Substitutions in a minibinder against a Streptomyces carrier domain-containing protein

This site on a Streptomyces carrier domain-containing protein mixes exposed leucine, isoleucine and methionine side chains with polar and charged groups. A binder has to cover the nonpolar surface while accommodating neighbors that are costly to remove from water. All structures and binding effects here are computed from models, not measured.

Target sequence: MAIHRKHSAVPEALGQIWCRTLKVDSVDADSDFFGLGGHSLLAIRVSMLAAKEFSVDVPAADLLTDSLFSSMVERIEAASQRTETAELATTSTGTEA

Starting minibinder, 74 residues: SPPARETLKLIYKVAPEHDKEETKDVLYEFLKDNDPDEVLELAKEIIKEEGDNPEDAKEFLSIVKEVVEEVRNQ

Backbone model:
């Protein structure tokens, strides 16, 4: 059975969100959101777009306190793993009256 | 929800540093995934809790009401 890995492409999809929002051609692991011309409302917008894209909570305050692209990727990957694990756990216990 | 509340609280706190249209654009995006009636109630709760500057609070609530009405008509 092949595992569907859409969220394993977090750096690519998040990079596209940053590029569109910041109007830059590319980002890399060392890119800083504010260094690329971001500001607080754009950080909120990016975080909302990321939450929708990856189906996890992406608190904008986290981007405001740690604005490194690779840090945001790591937070999203970790949140996706926690959601997957929690869904498996609730499925196994969801048979009560 | 806590994520929606934290997001809206942050919009409220930063809104005075940005023009009205920038704030509306972010709120419009926010309302794509959040219920307008819940957002209006959350805004009122945030203003009461954070209520540091009454002029900023009044302006923010006015902007939220405008965007909520726009979303309801779409």
């Amino acid at each position: 059975m092949a595992i569907h890995r859409k969220h394993s492409a977090v750096p690519e999809a998040l990079g596209q969100i940053w590029c569109r929002t910041l109007k830059v051609d590319s980002v890399d692991a060392d890119s800083d959101f504010f260094g690329l011309g971001g500001h607080s409302l754009l950080a909120i917008r990016v975080s909302m777009l990321a939450a929708k894209e990856f189906s996890v909570d992406v608190p904008a305050a986290d981007l405001l306190t740690d604005s490194l692209f690779s840090s945001m990727v790591e937070r999203i990957e970790a949140a996706s793993q926690r959601t997957e694990t929690a869904e498996l756990a609730t499925t196994s216990t969801g048979t009560e009256a | 929800s806590p994520p929606a509340r934290e997001t809206l609280k942050l919009i409220y706190k930063v809104a005075p540093e940005h023009d009205k249209e920038e704030t509306k654009d972010v709120l419009y995006e926010f309302l794509k995934d959040n219920d307008p009636d819940e957002v209006l109630e959350l805004a009122k709760e945030i203003i009461k809790e954070e209520g540091d500057n009454p002029e900023d609070a009044k302006e923010f609530l006015s902007i939220v009401k405008e965007v909520v009405e726009e979303v309801r008509n779409q």

On the target, L41, I44, M48, L49, A60 and L64 form the nonpolar surface, accompanied by H39, S40, R45, K52 and D57. The binder meets them mainly with its first two helices and adjoining loops. Each mutant is compared with the parent sequence, meaning the best design so far.

I11Y places a tyrosine in the binder's first helix, where isoleucine rests against target I44. The substitution is predicted to be deleterious. Tyrosine keeps that contact and also reaches target L41, but binder E29 loses contact with target M48. The ring may fit less well than isoleucine and shift the neighboring packing.

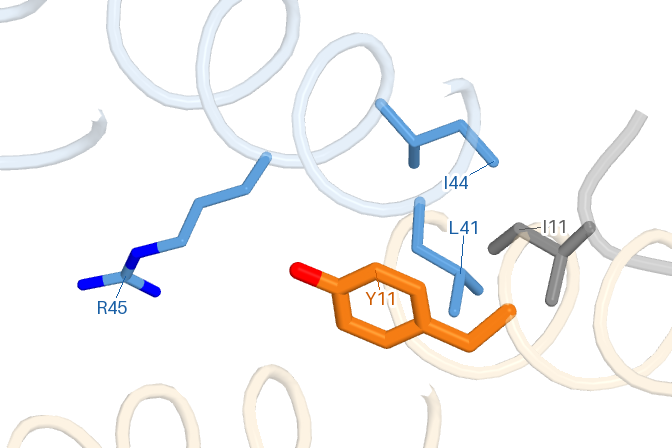
I11Y near target L41, I44 and R45, with the old side chain in gray, the new one in orange and target residues in blue. The close-ups each come from a single predicted structure, whose polar contacts are dashed; only those that persist from model to model count as bonds in the text.

V26F enlarges a valine in the second helix that contacts target L41. The modelled interface deteriorates sharply. The mutant cannot be placed reliably on the target, so its contacts are unknown, although a plausible inference is that the ring is too large for this space.

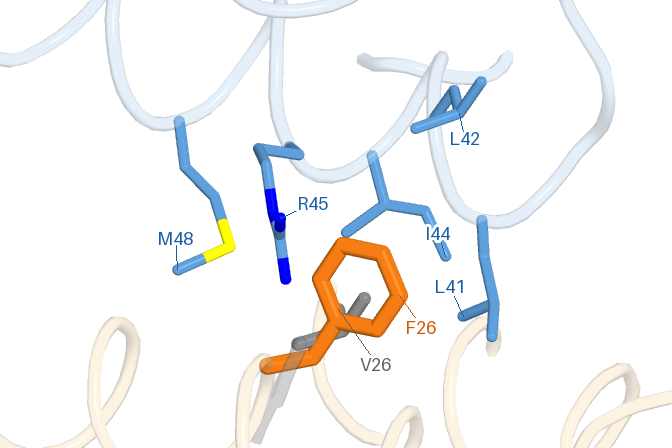
V26F with target L41, L42, I44, R45 and M48.

H18N alters the loop between the first two helices, where histidine lies against target H39 and L41 and hydrogen bonds to S40. The change is predicted to be neutral and is not retained. Asparagine preserves the hydrogen bond and the L41 contact but no longer meets H39, suggesting that histidine gains little from touching it.

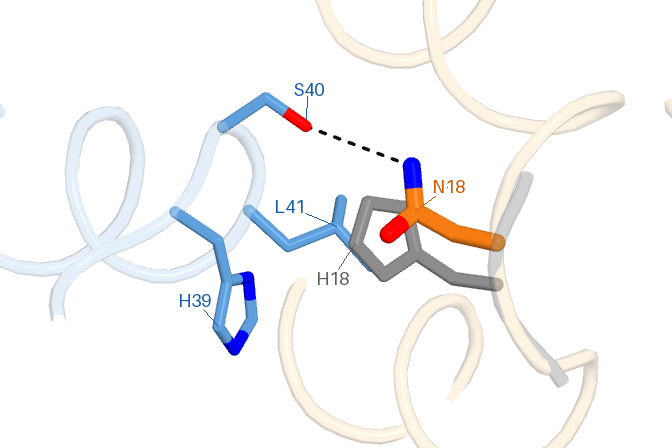
H18N beside target H39, S40 and L41.

I11H puts a polar ring in place of the first-helix isoleucine that contacts target I44. This mutant ranks lower. Histidine still touches I44, while binder E29 again loses target M48. Since tyrosine has the same effect, an aliphatic side chain probably suits this position better than a ring bearing polar atoms.

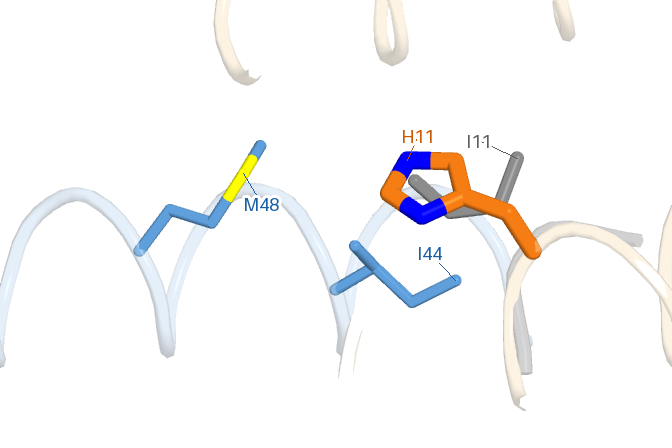
I11H with target I44 and M48.

H18F replaces the loop histidine, which touches target H39 and L41 and hydrogen bonds to S40, with phenylalanine. The modelled interaction gets much stronger, and this mutant becomes the parent sequence. Phenylalanine contacts H39 and L41 without the hydrogen bond. A nonpolar ring likely covers the leucine better and is easier to bury than histidine or asparagine.

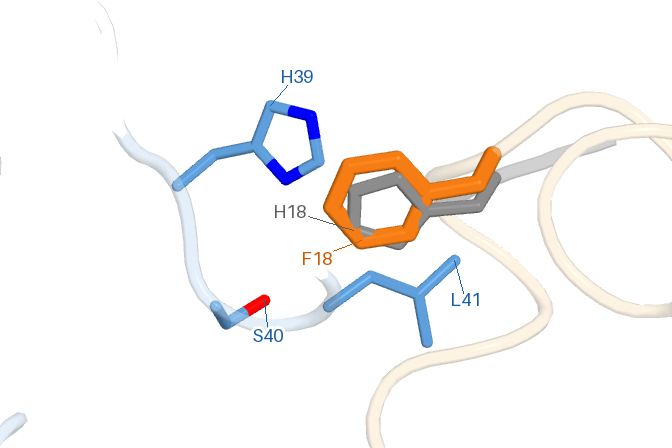
H18F beside target H39, S40 and L41.

E6R reverses the charge of a first-helix glutamate that has no persistent contact with the target. The substitution is predicted to be beneficial and joins H18F in the parent sequence. Arginine forms a salt bridge with target D57 and lies against P59, while binder D33 gains packing against target K52. Replacing a negative charge near D57 with a long, positive side chain probably accounts for the gain.

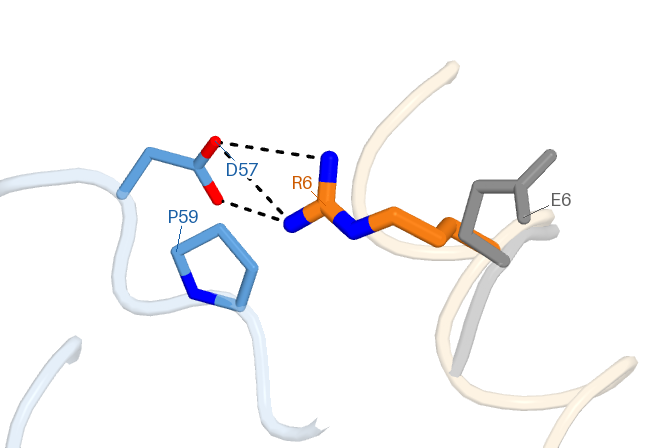
E6R with target D57 and P59.

T23V exchanges a hydroxyl for a methyl group in the second helix, where threonine only grazes target L41. The ranking is essentially unchanged, so threonine stays. Valine makes the same marginal contact, apparently too distant for its added nonpolar surface to matter.

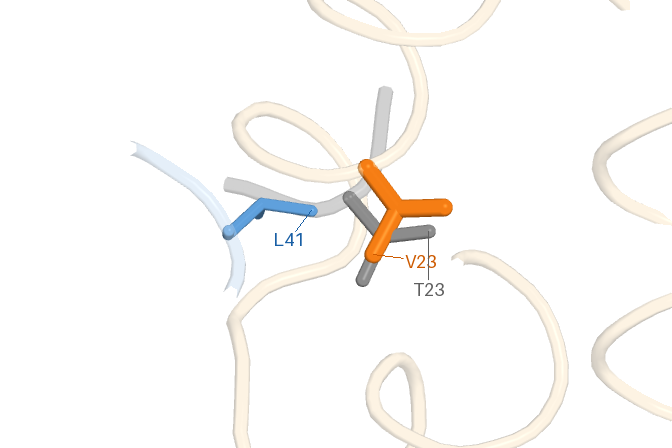
T23V near target L41.

R6P introduces proline into the first helix, replacing the arginine that pairs with target D57 and touches P59. It is strongly disfavored by the calculation. Proline holds neither contact. Besides removing the salt bridge, it may distort the helix because its backbone cannot donate a hydrogen bond.

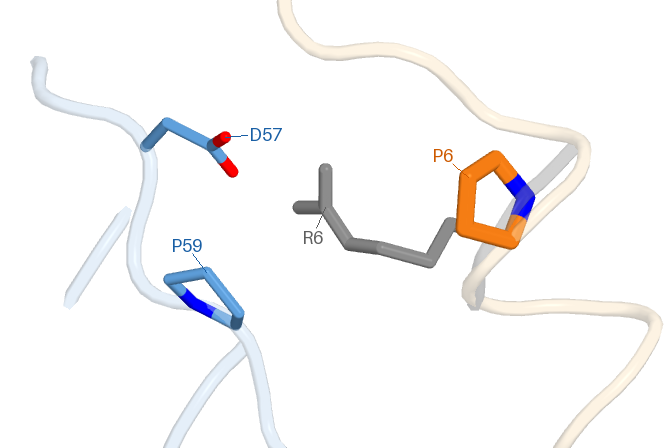
R6P with target D57 and P59.

K58R swaps one positive side chain for another in the binder's fourth helix, where lysine makes no lasting target contact. The predicted effect is neutral, and lysine is kept. Arginine also stays off the target, as might be expected for a conservative change away from the interface.

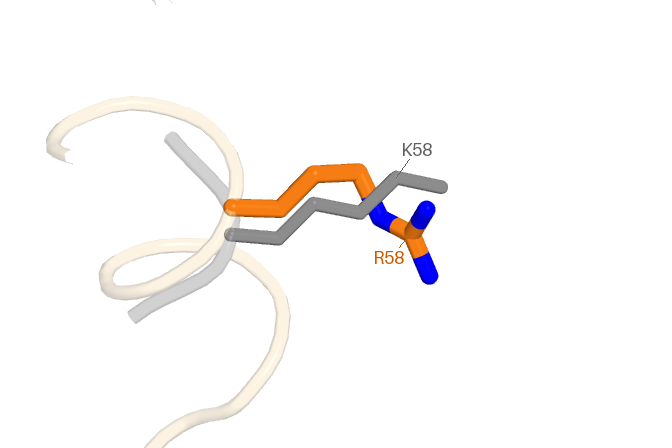
K58R, with no target residue close enough to draw.

R6L substitutes leucine for the first-helix arginine that engages target D57 and P59. The mutant ranks far lower. Leucine finds no stable partner on the target. Because leucine is comfortable in helices, the loss points to the charge and reach of arginine as the likely source of its value.

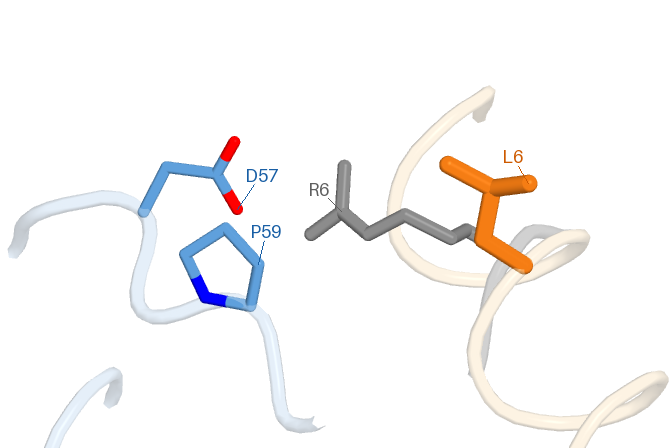
R6L near target D57 and P59.

E29W puts tryptophan in the second helix. In the starting design this glutamate pairs with target K52, but in the current parent sequence it forms a salt bridge with target R45 and lies against R45 and M48. The modelled interaction gets much weaker. Tryptophan contacts target R45 and L49, giving up M48 and the charge pair. Binder D25 picks up a salt bridge to R45, which apparently cannot offset those losses and the added bulk.

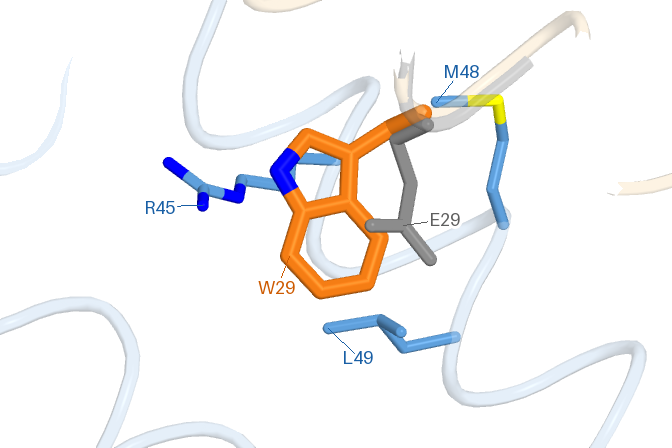
E29W with target R45, M48 and L49.

E22D shortens a second-helix glutamate that lightly brushes target H39 and L41. The calculation shows no clear preference, and the parent sequence stands. Aspartate keeps the negative charge and a faint contact with L41, so the touch on H39 seems dispensable.

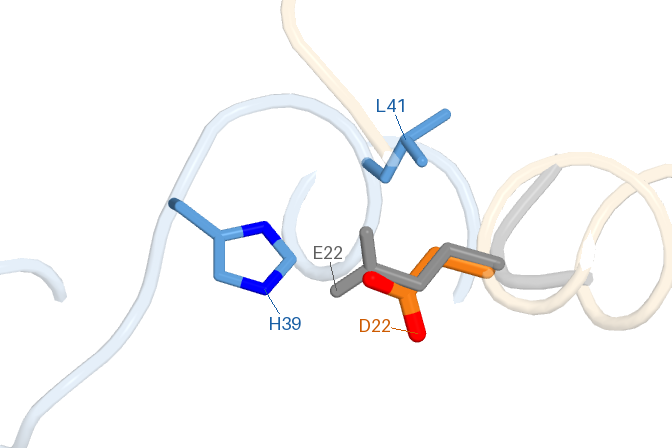
E22D beside target H39 and L41.

V39A trims a valine in the binder's third helix that has no regular contact with the target. The mutant ranks about level and is not carried forward. Alanine makes no contact either, and the modelled fold appears to tolerate the smaller side chain.

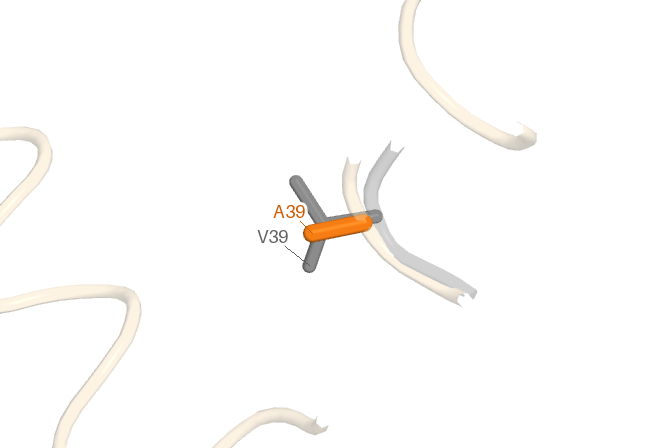
V39A in the binder, with no target residue near enough to show.

E29Y replaces the second-helix glutamate that pairs with target R45 and touches M48 with tyrosine. The modelled interface deteriorates. Like tryptophan, tyrosine rests against target R45 and L49. Its uncharged hydroxyl is probably a poor replacement for a carboxylate next to arginine.

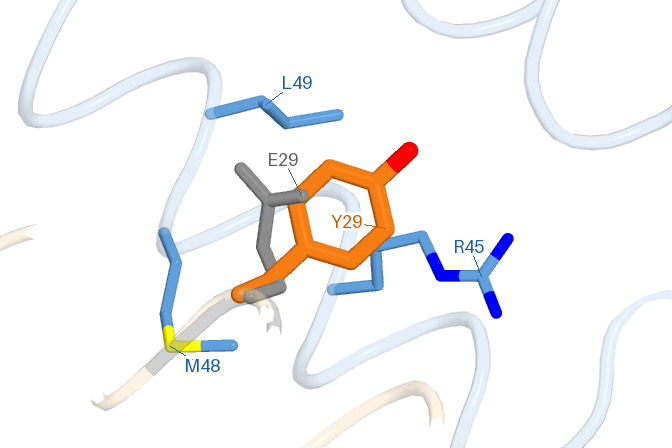
E29Y near target R45, M48 and L49.

E17H changes a glutamate at the end of the first helix that just reaches target S40. It is predicted to be neutral, and glutamate remains. Histidine has no consistent target contact, which suggests that neither the original charge nor its glancing contact contributes much.

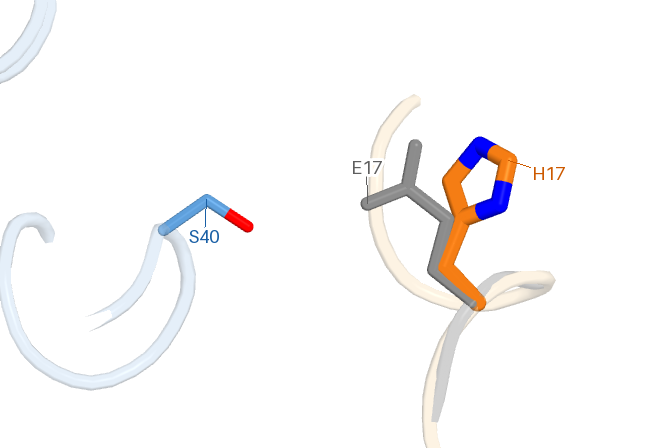
E17H with target S40.

E22V places a nonpolar, branched residue in the second helix, where glutamate skims target H39 and L41. The substitution is disfavored by the calculation. Valine actually makes fuller contact with L41, so the contacts do not explain the result. Given that aspartate is tolerated, a negative or at least polar group may be useful here.

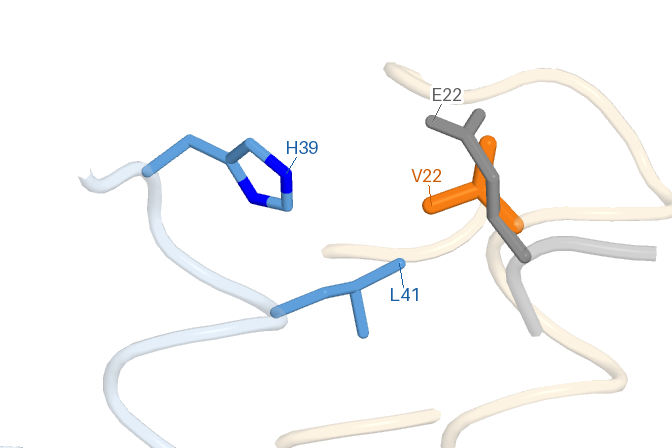
E22V beside target H39 and L41.

F30V shrinks the second-helix phenylalanine that sits against target M48. The modelled interaction gets weaker. Valine still reaches M48, and binder V26 gains a contact with target I44. The smaller side chain likely covers the methionine less completely and may support the helix less well.

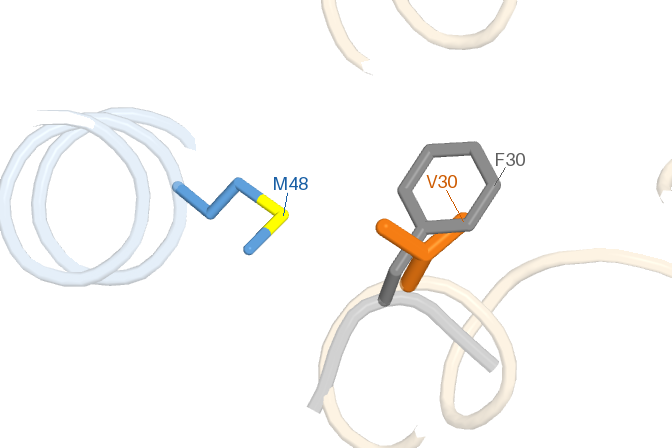
F30V with target M48.

R6V puts valine in place of the first-helix arginine that bridges to target D57 and rests on P59. It is predicted to be deleterious. Valine maintains neither contact, again consistent with a role for the salt bridge. The contacts leave unexplained why the penalty is smaller than with leucine.

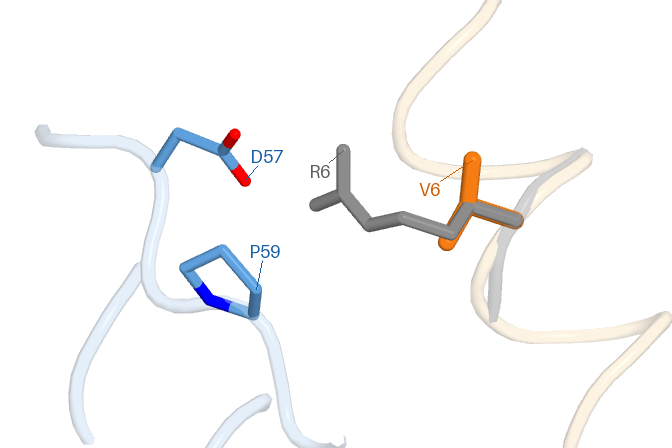
R6V beside target D57 and P59.

E29F substitutes phenylalanine for the second-helix glutamate that contacts target M48 and pairs with R45. This mutant ranks lower. The ring touches target M48 and L49 but leaves R45. Keeping M48 is therefore not enough, and the missing salt bridge from this position is the likeliest cause shared by all three aromatic substitutions.

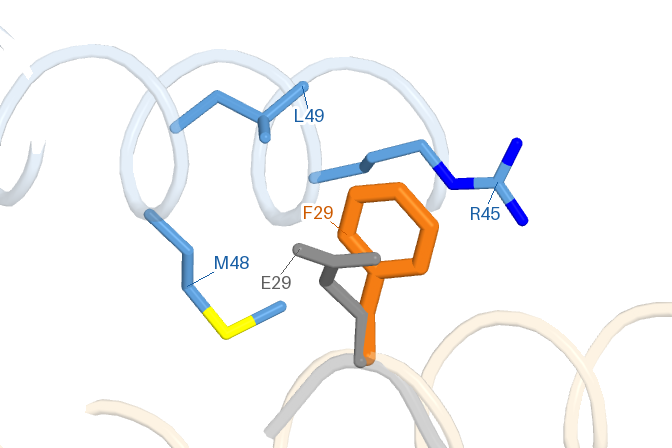
E29F with target R45, M48 and L49.

The best design overall is E6R/H18F, which ranks far higher than the starting design and has a confidently predicted interface.

Final sequence: SPPARRTLKLIYKVAPEFDKEETKDVLYEFLKDNDPDEVLELAKEIIKEEGDNPEDAKEFLSIVKEVVEEVRNQ

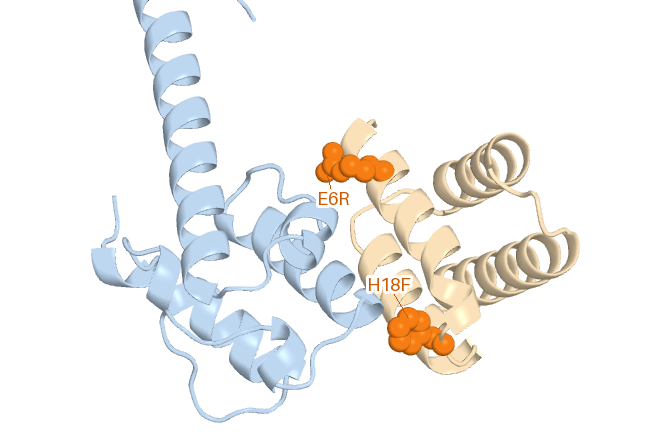
The final complex, with the target in pale blue, the binder in pale orange and the E6R/H18F side chains as orange spheres.

The predictions favor a closely fitted nonpolar center. From the binder's first helix, T7 meets target M48, L10 covers target I44, A60 and L64, I11 meets target I44, and V14 lies against target S40 and L41. Of these, only I11 has been varied, and it is preferred over tyrosine and histidine. Around target L41, the calculation favors a compact valine at binder position 26 and a nonpolar ring at position 18, even at the expense of a hydrogen bond to target S40. Over target M48, it prefers phenylalanine to valine at binder position 30.

Around that center, the predictions favor complementary charges, with binder R6 facing target D57 and binder E29 facing target R45. Binder D33 pairs with target K52 and binder D25 makes a backbone hydrogen bond with target R45, though neither has been tested by substitution. Changes at binder positions 17, 23, 39 and 58 make little computed difference. The calculation argues against rings at positions 11 and 26, aromatics in place of E29, proline or aliphatic residues in place of R6, and valine in place of the acid at position 22.